# Mutating a minibinder against an Hsp20/alpha crystallin family protein

The target, an Hsp20/alpha crystallin family protein: MRYYPNYFDDFFNDTKKQDANTVLRTDIYEKDGYYQICMEVCGIQKENIQIELKDGYLKITATRNINKEDTRVLRQERFTGTYSRSFYIGEGYKQEDIKARFDNGELFILLPTKPVKHEEETRYINIQ

The starting design, an 89-residue minibinder: SSKKMRKEADKQSEIYYKKFKKAANSKDKKKEKNKLLDEIKDELEKEFDEILKKEGPSEDELNRIMFDFFNEQQSAVLEALDRVAEENQ

Structure prediction before any mutation:
């Protein structure tokens, strides 16, 4: 069984970048057989958020951009750049098991606490 | 159980707070904070590996253990850092 130390890497690397630890703050709730992940993404556009499911990991990547065209920056206290959070949820989840919505600077992700059993369809090979 | 893991995470948050508070009072605050973060990461990886060796969990048990453990420990680190930050305002 293989464990992905990069799950901790994302959290600790992002925590080293932040002075106030305010980006991608996450609450997780469990109710009725589902996890709800509630993540703060204030000031980040929906188009700059990615949710990736791979090898049992759910990885959220969010980027806050600076538009520096024709702009002189006099003070910048908000962190800019890319942040990540990873959650090991286990293998067996498919994209369709996981729902996500973006609302008012928050990202909500809903998934069952156990993977839904996905039986592969029997496929017959045509003899040509 | 989740109650047992939460109680242990609360104890860890207090331990982390004391360490980060000491780092915040040091001459090179950022360097000492980053060193502690690396040490905590290494300790958590070792602790998780030891749990898996002893129990040999099924895939479903592993998924639950990893999800709960990692999230509660990460929260403990953040709570500790928040306490230190609020005290320095």
């Amino acid at each position: 069984m293989r464990y992905y130390p990069n799950y901790f890497d994302d959290f600790f690397n992002d925590t080293k970048k932040q002075d106030a630890n305010t980006v991608l703050r996450t609450d997780i709730y469990e109710k009725d057989g589902y996890y709800q992940i509630c993540m703060e993404v204030c000031g980040i556009q929906k188009e700059n958020i990615q949710i990736e499911l791979k090898d049992g990991y759910l990885k959220i990547t969010a980027t806050r951009n600076i538009n520096k065209e024709d702009t002189r920056v006099l003070r910048q206290e908000r962190f800019t750049g890319t942040y990540s959070r990873s959650f090991y949820i286990g293998e067996g989840y498919k994209q369709e098991d996981i729902k996500a919505r973006f609302d008012n600077g928050e990202l909500f992700i809903l998934l069952p606490t156990k993977p839904v059993k996905h039986e592969e369809e029997t496929r017959y090979i045509n003899i040509q | 159980s989740s109650k047992k893991m939460r109680k242990e995470a609360d104890k860890q948050s207090e331990i982390y707070y004391k360490k980060f508070k000491k780092a915040a009072n040091s001459k090179d605050k950022k360097k000492e904070k980053n060193k502690l973060l690396d040490e905590i990461k290494d300790e958590l990886e070792k602790e998780f590996d030891e749990i898996l060796k002893k129990e040999g969990p099924s895939e479903d048990e592993l998924n639950r253990i990893m999800f709960d453990f990692f999230n509660e420990q990460q929260s403990a680190v953040l709570e500790a850092l928040d306490r230190v930050a609020e005290e320095n305002q």

Binder helix 2 lies against a helical stretch of the target bearing Phe8, Asp9, Phe12 and Lys16. Binder helix 3 meets the same stretch at Tyr7, Phe8 and Phe11, and also covers the target's strand residues Ile28, Tyr35, Phe87 and Tyr88 and nearby loops.

All structures and binding outcomes here are computed predictions, not measurements. Each trial mutates the running best, initially the starting design, and is compared with it.

## Trial 1: Asn34 to Thr, Leu78 to Phe

Changing Asn34 to Thr and Leu78 to Phe leaves predicted affinity about the same, so neither is kept. Thr34 rests against target Lys16, as Asn did. Phe78 still meets target Phe11, while exchanging the target's Asn21 for Arg85. Both replacements seem to do much the same job as the originals.

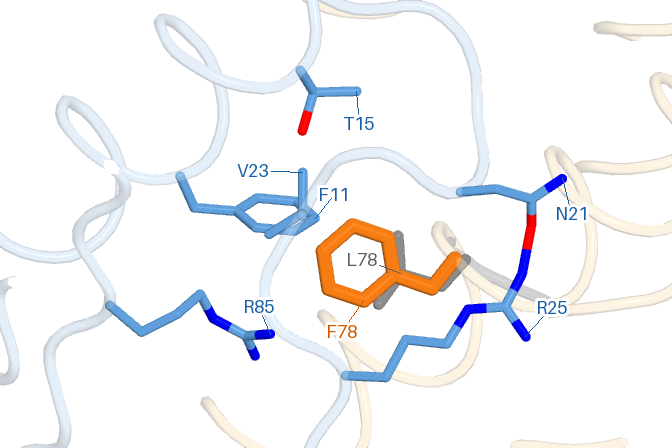
Leu78 to Phe, with the old side chain gray, the new one orange, and target residues including Phe11, Asn21 and Arg85 blue. These views use one predicted model apiece and draw its polar contacts as dashes; a bond that most other predictions lack is treated as absent in the text.

## Trial 2: Leu44 to Tyr, Phe67 to Leu

With Leu44 to Tyr and Phe67 to Leu, the design scores below the running best. Leu44 ordinarily touches target Phe8, and Phe67 sits among target Ile28, Tyr35 and Ile89. The variant cannot be placed reliably. Tyr may crowd the first site, or Leu may underfill the second.

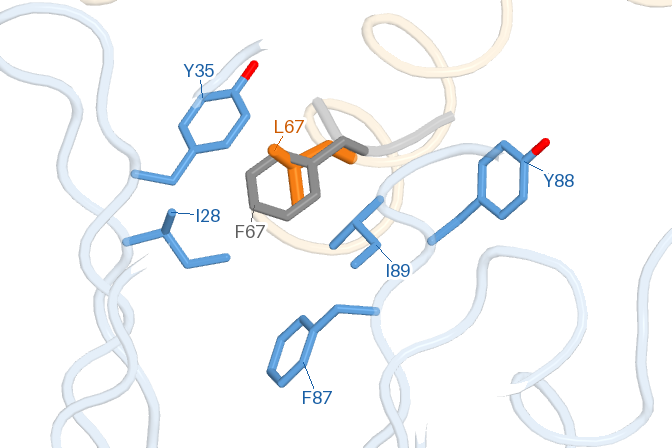
Phe67 to Leu, near target Ile28, Tyr35 and Ile89.

## Trial 3: Phe70 to Arg

Mutating Phe70 to Arg lowers predicted affinity. The original ring, on helix 3, lies against target Tyr7 and Phe8, whereas the Arg variant has no dependable binding geometry. The likely cost is losing aromatic packing while introducing a charge that is hard to bury.

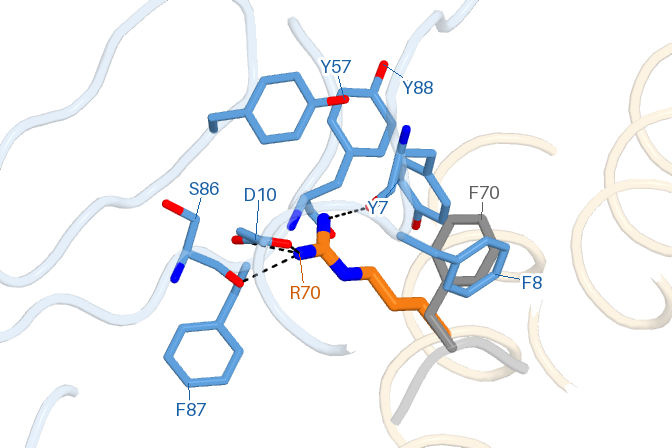
Phe70 to Arg, with target Tyr7, Phe8 and Tyr88.

## Trial 4: Leu62 to His, Asp82 to Pro

Leu62 to His with Asp82 to Pro scores far below the running best. Leu62 has no consistent target partner, while Asp82 forms a salt bridge with target Arg25. The new contacts are uncertain, but proline removes that charge and may distort helix 3. His62 could also contribute.

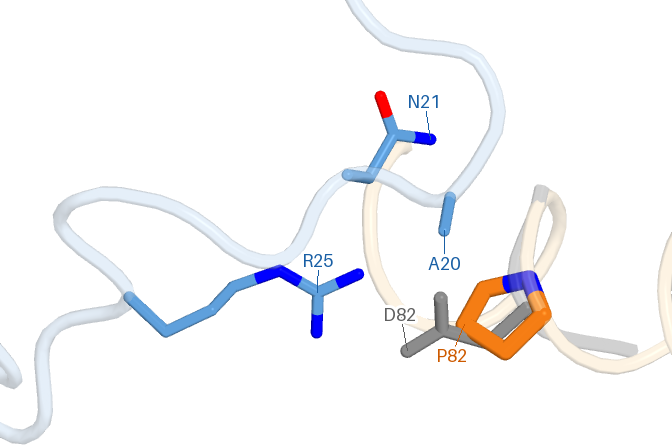
Asp82 to Pro, overlaid on the earlier pose beside target Ala20, Asn21 and Arg25.

## Trial 5: Asn63 to Tyr, Phe67 to Leu

Predicted affinity is lower after changing Asn63 to Tyr and Phe67 to Leu. Beforehand, Asn63 touches target Gly90 and Phe67 covers the target's Ile28 patch; afterward, no trustworthy complex emerges. Both Leu67 variants lose ground, suggesting that the ring matters, although neither tests it alone.

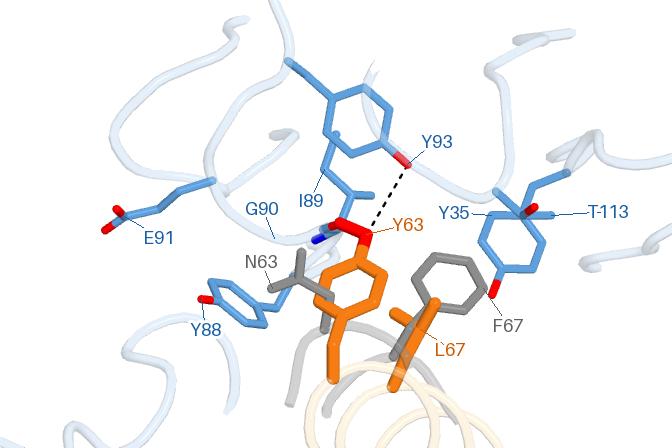
Asn63 to Tyr and Phe67 to Leu, near target Tyr35, Ile89 and Gly90.

## Trial 6: Phe48 to Arg, Asn63 to His

The pair Phe48 to Arg and Asn63 to His scores above the running best, and both are carried forward. Position 48 only grazes the target, at Tyr3 before and at Pro5 and Asn6 afterward. His63 retains the contact with target Gly90, hydrogen-bonds to the backbone of target Ile89, and reaches target Tyr93 and Pro115. Elsewhere, binder Lys30 gains a hydrogen bond to the backbone of target Lys16, Leu44 meets target Phe12, and Leu52 meets target Tyr4.

Histidine combines a flat packing surface with hydrogen-bonding nitrogens, which plausibly suits these loops. Its share of the gain cannot be separated from that of Arg48.

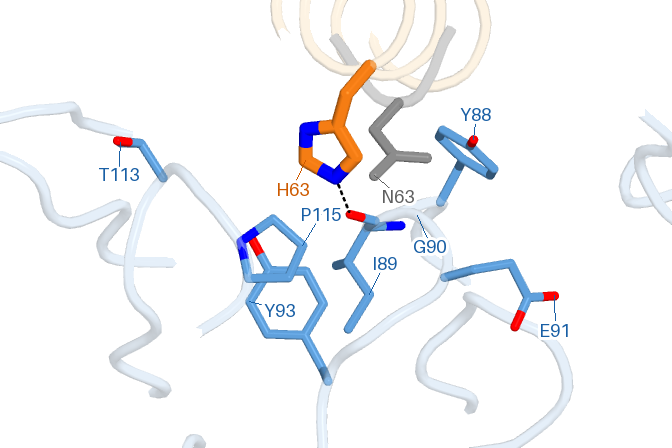
Asn63 to His, among target Ile89, Gly90, Tyr93 and Pro115.

## Trial 7: Met66 to Ile, Gln74 to Met

Changing Met66 to Ile and Gln74 to Met gives much lower predicted affinity. Met66 lies against target Tyr4 and Tyr88, while Gln74 touches target Phe11 and hydrogen-bonds to target Tyr7. The variant's placement is unresolved. Branched Ile may lack methionine's reach, or Met74 may fit poorly beside the target's rings.

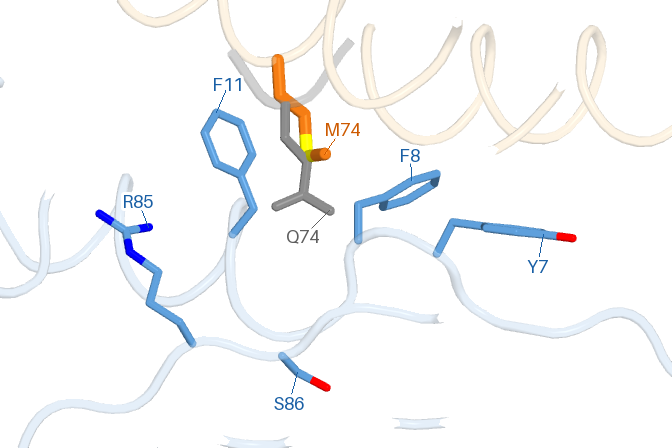
Gln74 to Met, beside target Tyr7, Phe8 and Phe11.

## Trial 8: Leu44 to Tyr, Leu62 to Val

A variant with Leu44 to Tyr and Leu62 to Val scores far below the running best. Leu44 now nestles against target Phe8 and Phe12, whereas Leu62 only brushes target Tyr4. Crowding by the larger, more polar Tyr is a reasonable guess, but there is no reliable complex to confirm it, and Val also favors helices less than Leu.

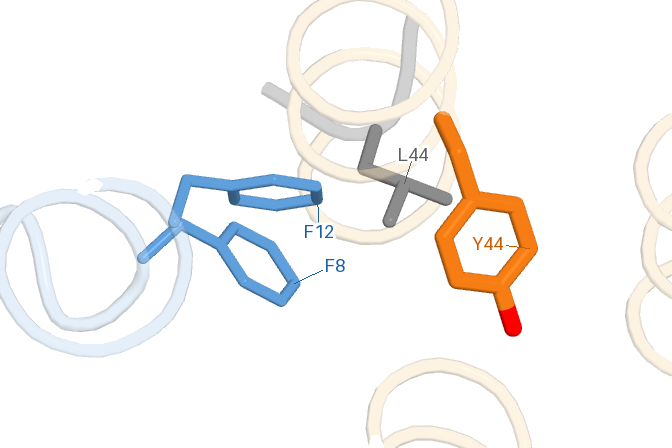
Leu44 to Tyr, superimposed on the earlier pose with target Phe8 and Phe12.

## Trial 9: Asp68 to Leu

Asp68 to Leu raises predicted affinity and joins the running best. Neither side chain makes lasting contact with the target, so direct contacts do not explain the gain. Binder Ser75 acquires a hydrogen bond to target Arg85, while His63 loses target Gly90 and Asn71 loses target Ile28. Leucine suits a helix better than aspartate and may steady helix 3.

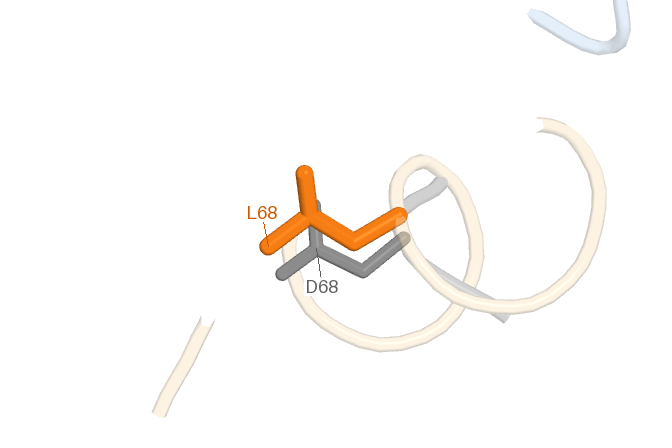
Asp68 to Leu, with no target residue near enough to show.

## Trial 10: Arg48 to His, Asn71 to Asp

Predicted affinity falls sharply with Arg48 to His and Asn71 to Asp. His48 replaces a hydrogen bond to target Asn6 with one to target Tyr7, and packs against the target's Tyr4 and Tyr7. Asp71 stays on target Phe87, adds target Ile28 and forms a salt bridge with target Arg85, but loses the hydrogen bond to the backbone of target Tyr88. Binder His63 also leaves target Pro115.

New contacts evidently need not mean a better design. Unlike Asn, charged Asp cannot donate a side-chain hydrogen bond, and it may be costly to bury here.

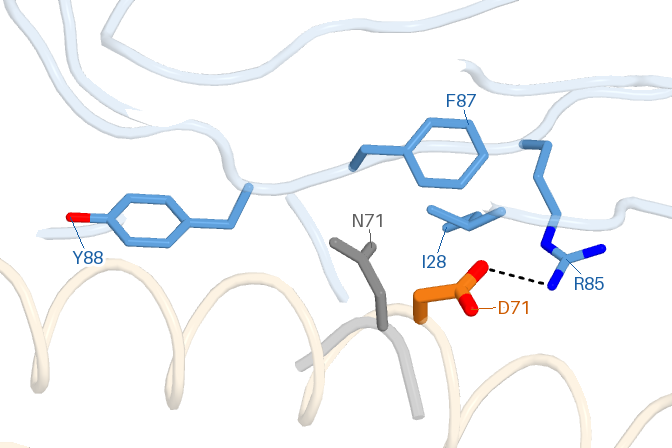
Asn71 to Asp, with target Ile28, Arg85, Phe87 and Tyr88.

## Trial 11: Asn34 to Gly, Phe67 to Tyr

Together, Asn34 to Gly and Phe67 to Tyr score far below the running best. Asn34 touches target Lys16, and Phe67 contacts target Ile28, Tyr35, Tyr88 and Ile89; where their replacements sit is unclear. Glycine may loosen helix 2, and the added hydroxyl may fit badly in a largely nonpolar patch.

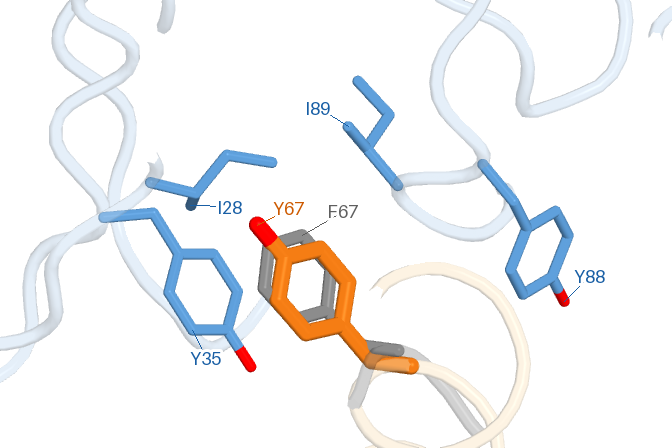
Phe67 to Tyr, among target Ile28, Tyr35, Tyr88 and Ile89.

## Trial 12: Gln74 to Tyr

Gln74 to Tyr makes predicted affinity much lower. Gln74 rests against target Phe11, and with Tyr the binder finds no convincing position. This single mutation places the loss at position 74, where a large, rigid ring probably lacks room.

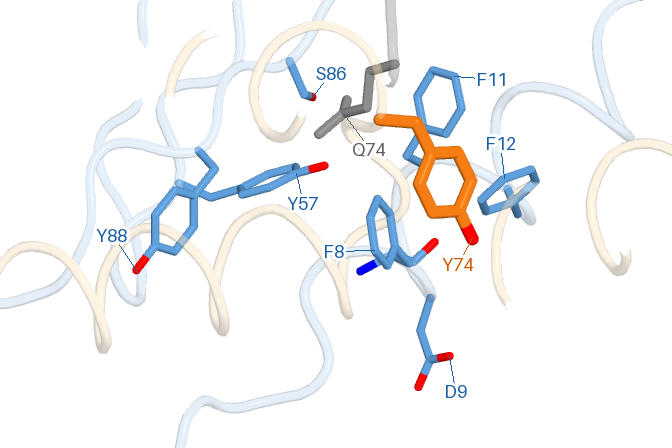
Gln74 to Tyr, overlaid on the earlier pose near target Phe8, Phe11 and Tyr88.

## Trial 13: Asp38 to Ser, Asn71 to Gly

After mutating Asp38 to Ser and Asn71 to Gly, the design scores far below the running best. Asp38 forms a salt bridge with target Lys16, while Asn71 touches target Phe87 and hydrogen-bonds to the target's Tyr88 backbone. The new arrangement is uncertain, but Ser lacks the charge and Gly the side chain for those roles. Either loss could matter.

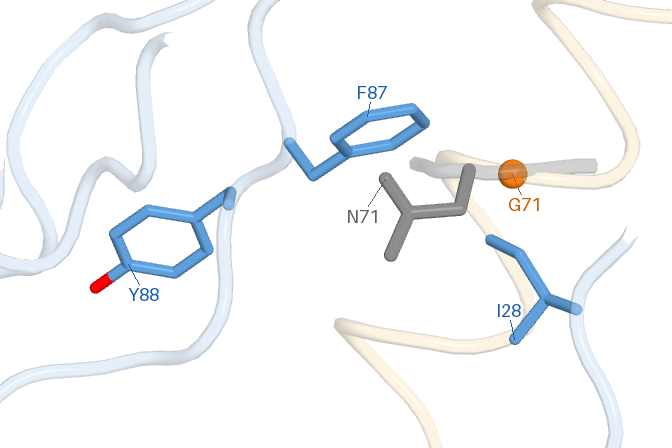
Asn71 to Gly, beside target Ile28, Phe87 and Tyr88.

## Trial 14: Gln74 to Ala, Glu86 to Lys

Predicted affinity is higher with Gln74 to Ala and Glu86 to Lys, and this design becomes the running best. Ala74 preserves the contact with target Phe11, while binder Lys41 gains packing against target Phe8 and Val77 against target Phe12. At position 86, a salt bridge with target Arg25 gives way to neighboring positive charges.

Because that charge change looks unfavorable, a plausible reading is that small, helix-friendly Ala lets the surfaces settle together. Neither mutation is tested alone, however.

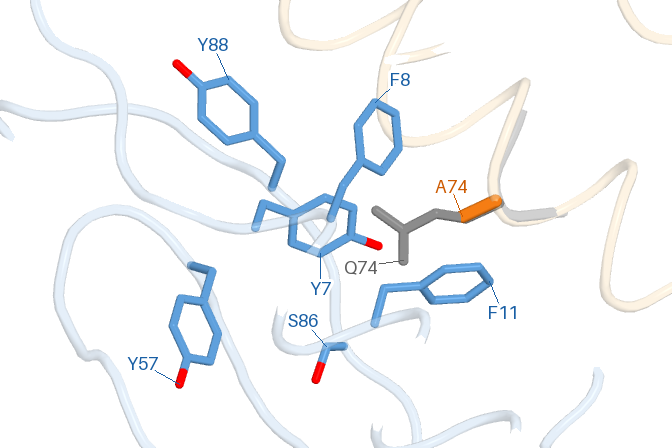
Gln74 to Ala, near target Tyr7, Phe8 and Phe11.

## Trial 15: Leu62 to Met, His63 to Leu

Leu62 to Met plus His63 to Leu scores below the running best. Met62 gives up packing against target Arg2 and only skims target Tyr4. Leu63 keeps target Pro115, but loses histidine's contact with target Tyr93 and its hydrogen bonds to the target backbone at Ile89 and Thr113. The packing just gained by binder Lys41 and Val77 also disappears. Nonpolar bulk alone seems insufficient for these loops.

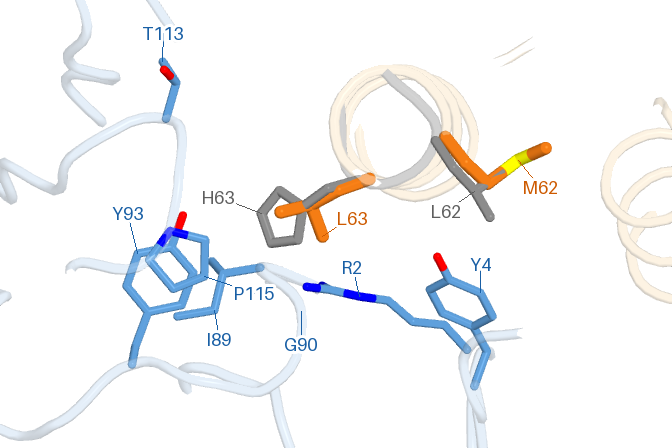
His63 to Leu and Leu62 to Met, with target Arg2, Tyr4, Ile89, Thr113 and Pro115.

## Trial 16: Leu44 to Tyr, Phe70 to His

Combining Leu44 to Tyr with Phe70 to His greatly lowers predicted affinity. Leu44 contacts target Phe8 and Phe12, and Phe70 contacts target Tyr7, Phe8 and Tyr88. The variant has no well-defined docking position. Both mutations bring polar groups to the area around target Phe8, which probably prefers hydrocarbon partners.

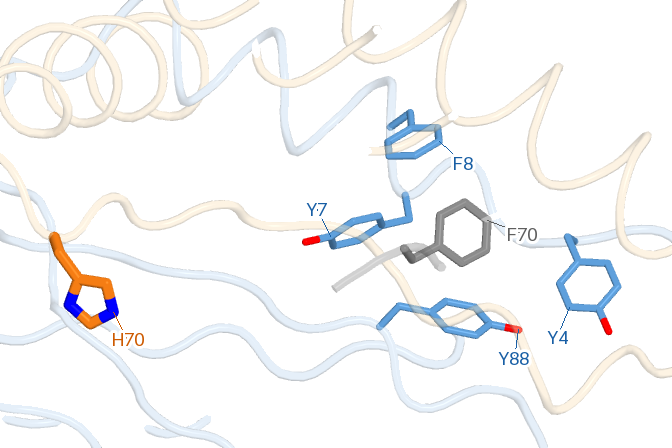
Phe70 to His, superimposed on the earlier pose with target Tyr4, Tyr7, Phe8 and Tyr88.

## Trial 17: His63 to Gln, Ala74 to Gln

With His63 to Gln and Ala74 to Gln, the binder scores far below the running best. Gln63 keeps the hydrogen bond to target Ile89 and touches target Gly90 and Pro115, but loses target Thr113 and Tyr93. Gln74 still meets target Phe11, yet binder Lys41 and Val77 lose their packing against target Phe8 and Phe12, respectively. Removing the ring at 63 and restoring bulk at 74 may both contribute.

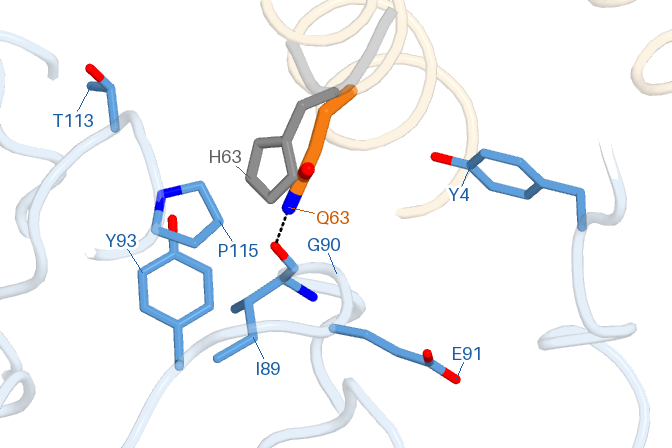
His63 to Gln, among target Ile89, Gly90, Tyr93, Thr113 and Pro115.

## Trial 18: Lys33 to Arg

Lys33 to Arg scores about level with the running best and is not kept. Lys33 lightly brushes target Thr15, Lys16 and Gln18, whereas Arg33 hydrogen-bonds to the backbone of target Lys16. At the rim of the interface, competition from water may leave such a bond worth little.

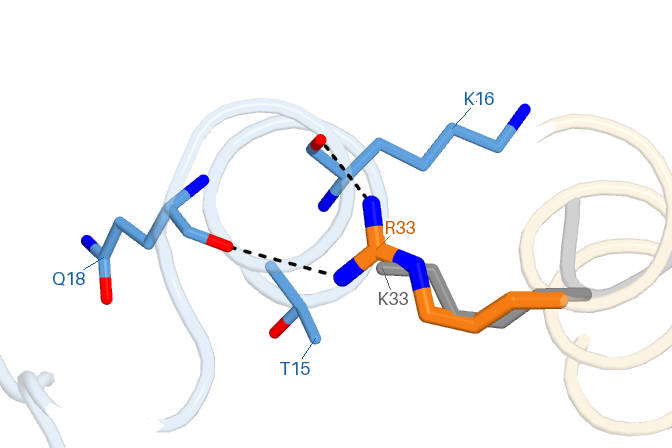
Lys33 to Arg, beside target Thr15, Lys16 and Gln18.

## The final design

The overall best comes from trial 14: SSKKMRKEADKQSEIYYKKFKKAANSKDKKKEKNKLLDEIKDELEKERDEILKKEGPSEDELHRIMFLFFNEQASAVLEALDRVAKENQ

It carries Phe48 to Arg, Asn63 to His, Asp68 to Leu, Gln74 to Ala and Glu86 to Lys. It scores far above the starting design, and its interface is predicted with confidence.

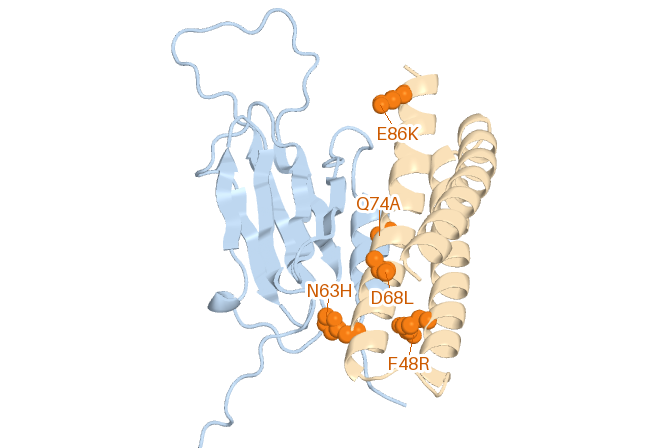
The final complex, with the target pale blue, the binder pale orange, and side chains that differ from the start as orange spheres.

## What this target wants from a binder

The predictions favor nonpolar cover for the target's aromatic helical stretch, supplied by binder Leu37, Ile40, Leu44, Phe70, Val77 and Leu78, with Phe tolerated at 78. A small residue at binder position 74 appears to suit target Phe11. Toward the strands, they favor keeping Phe67 against target Ile28, Tyr35 and Ile89, and Met66 against target Tyr88.

They also favor polar side chains that reach the target's backbone: His63 for target Ile89 and Thr113, and Asn71 for target Tyr88. The best design retains salt bridges from binder Asp38, Lys41, Arg64 and Asp82 to target Lys16, Asp9, Glu30 and Arg25, respectively. Away from direct contact, Leu is preferred to Asp at binder position 68.

The clearest binder substitutions to avoid are Arg70 and Tyr74, each tested alone. Paired mutations also argue, less directly, against Tyr44, against replacing His63, Phe67 or Asn71, and against putting Gly or Pro into the binding helices.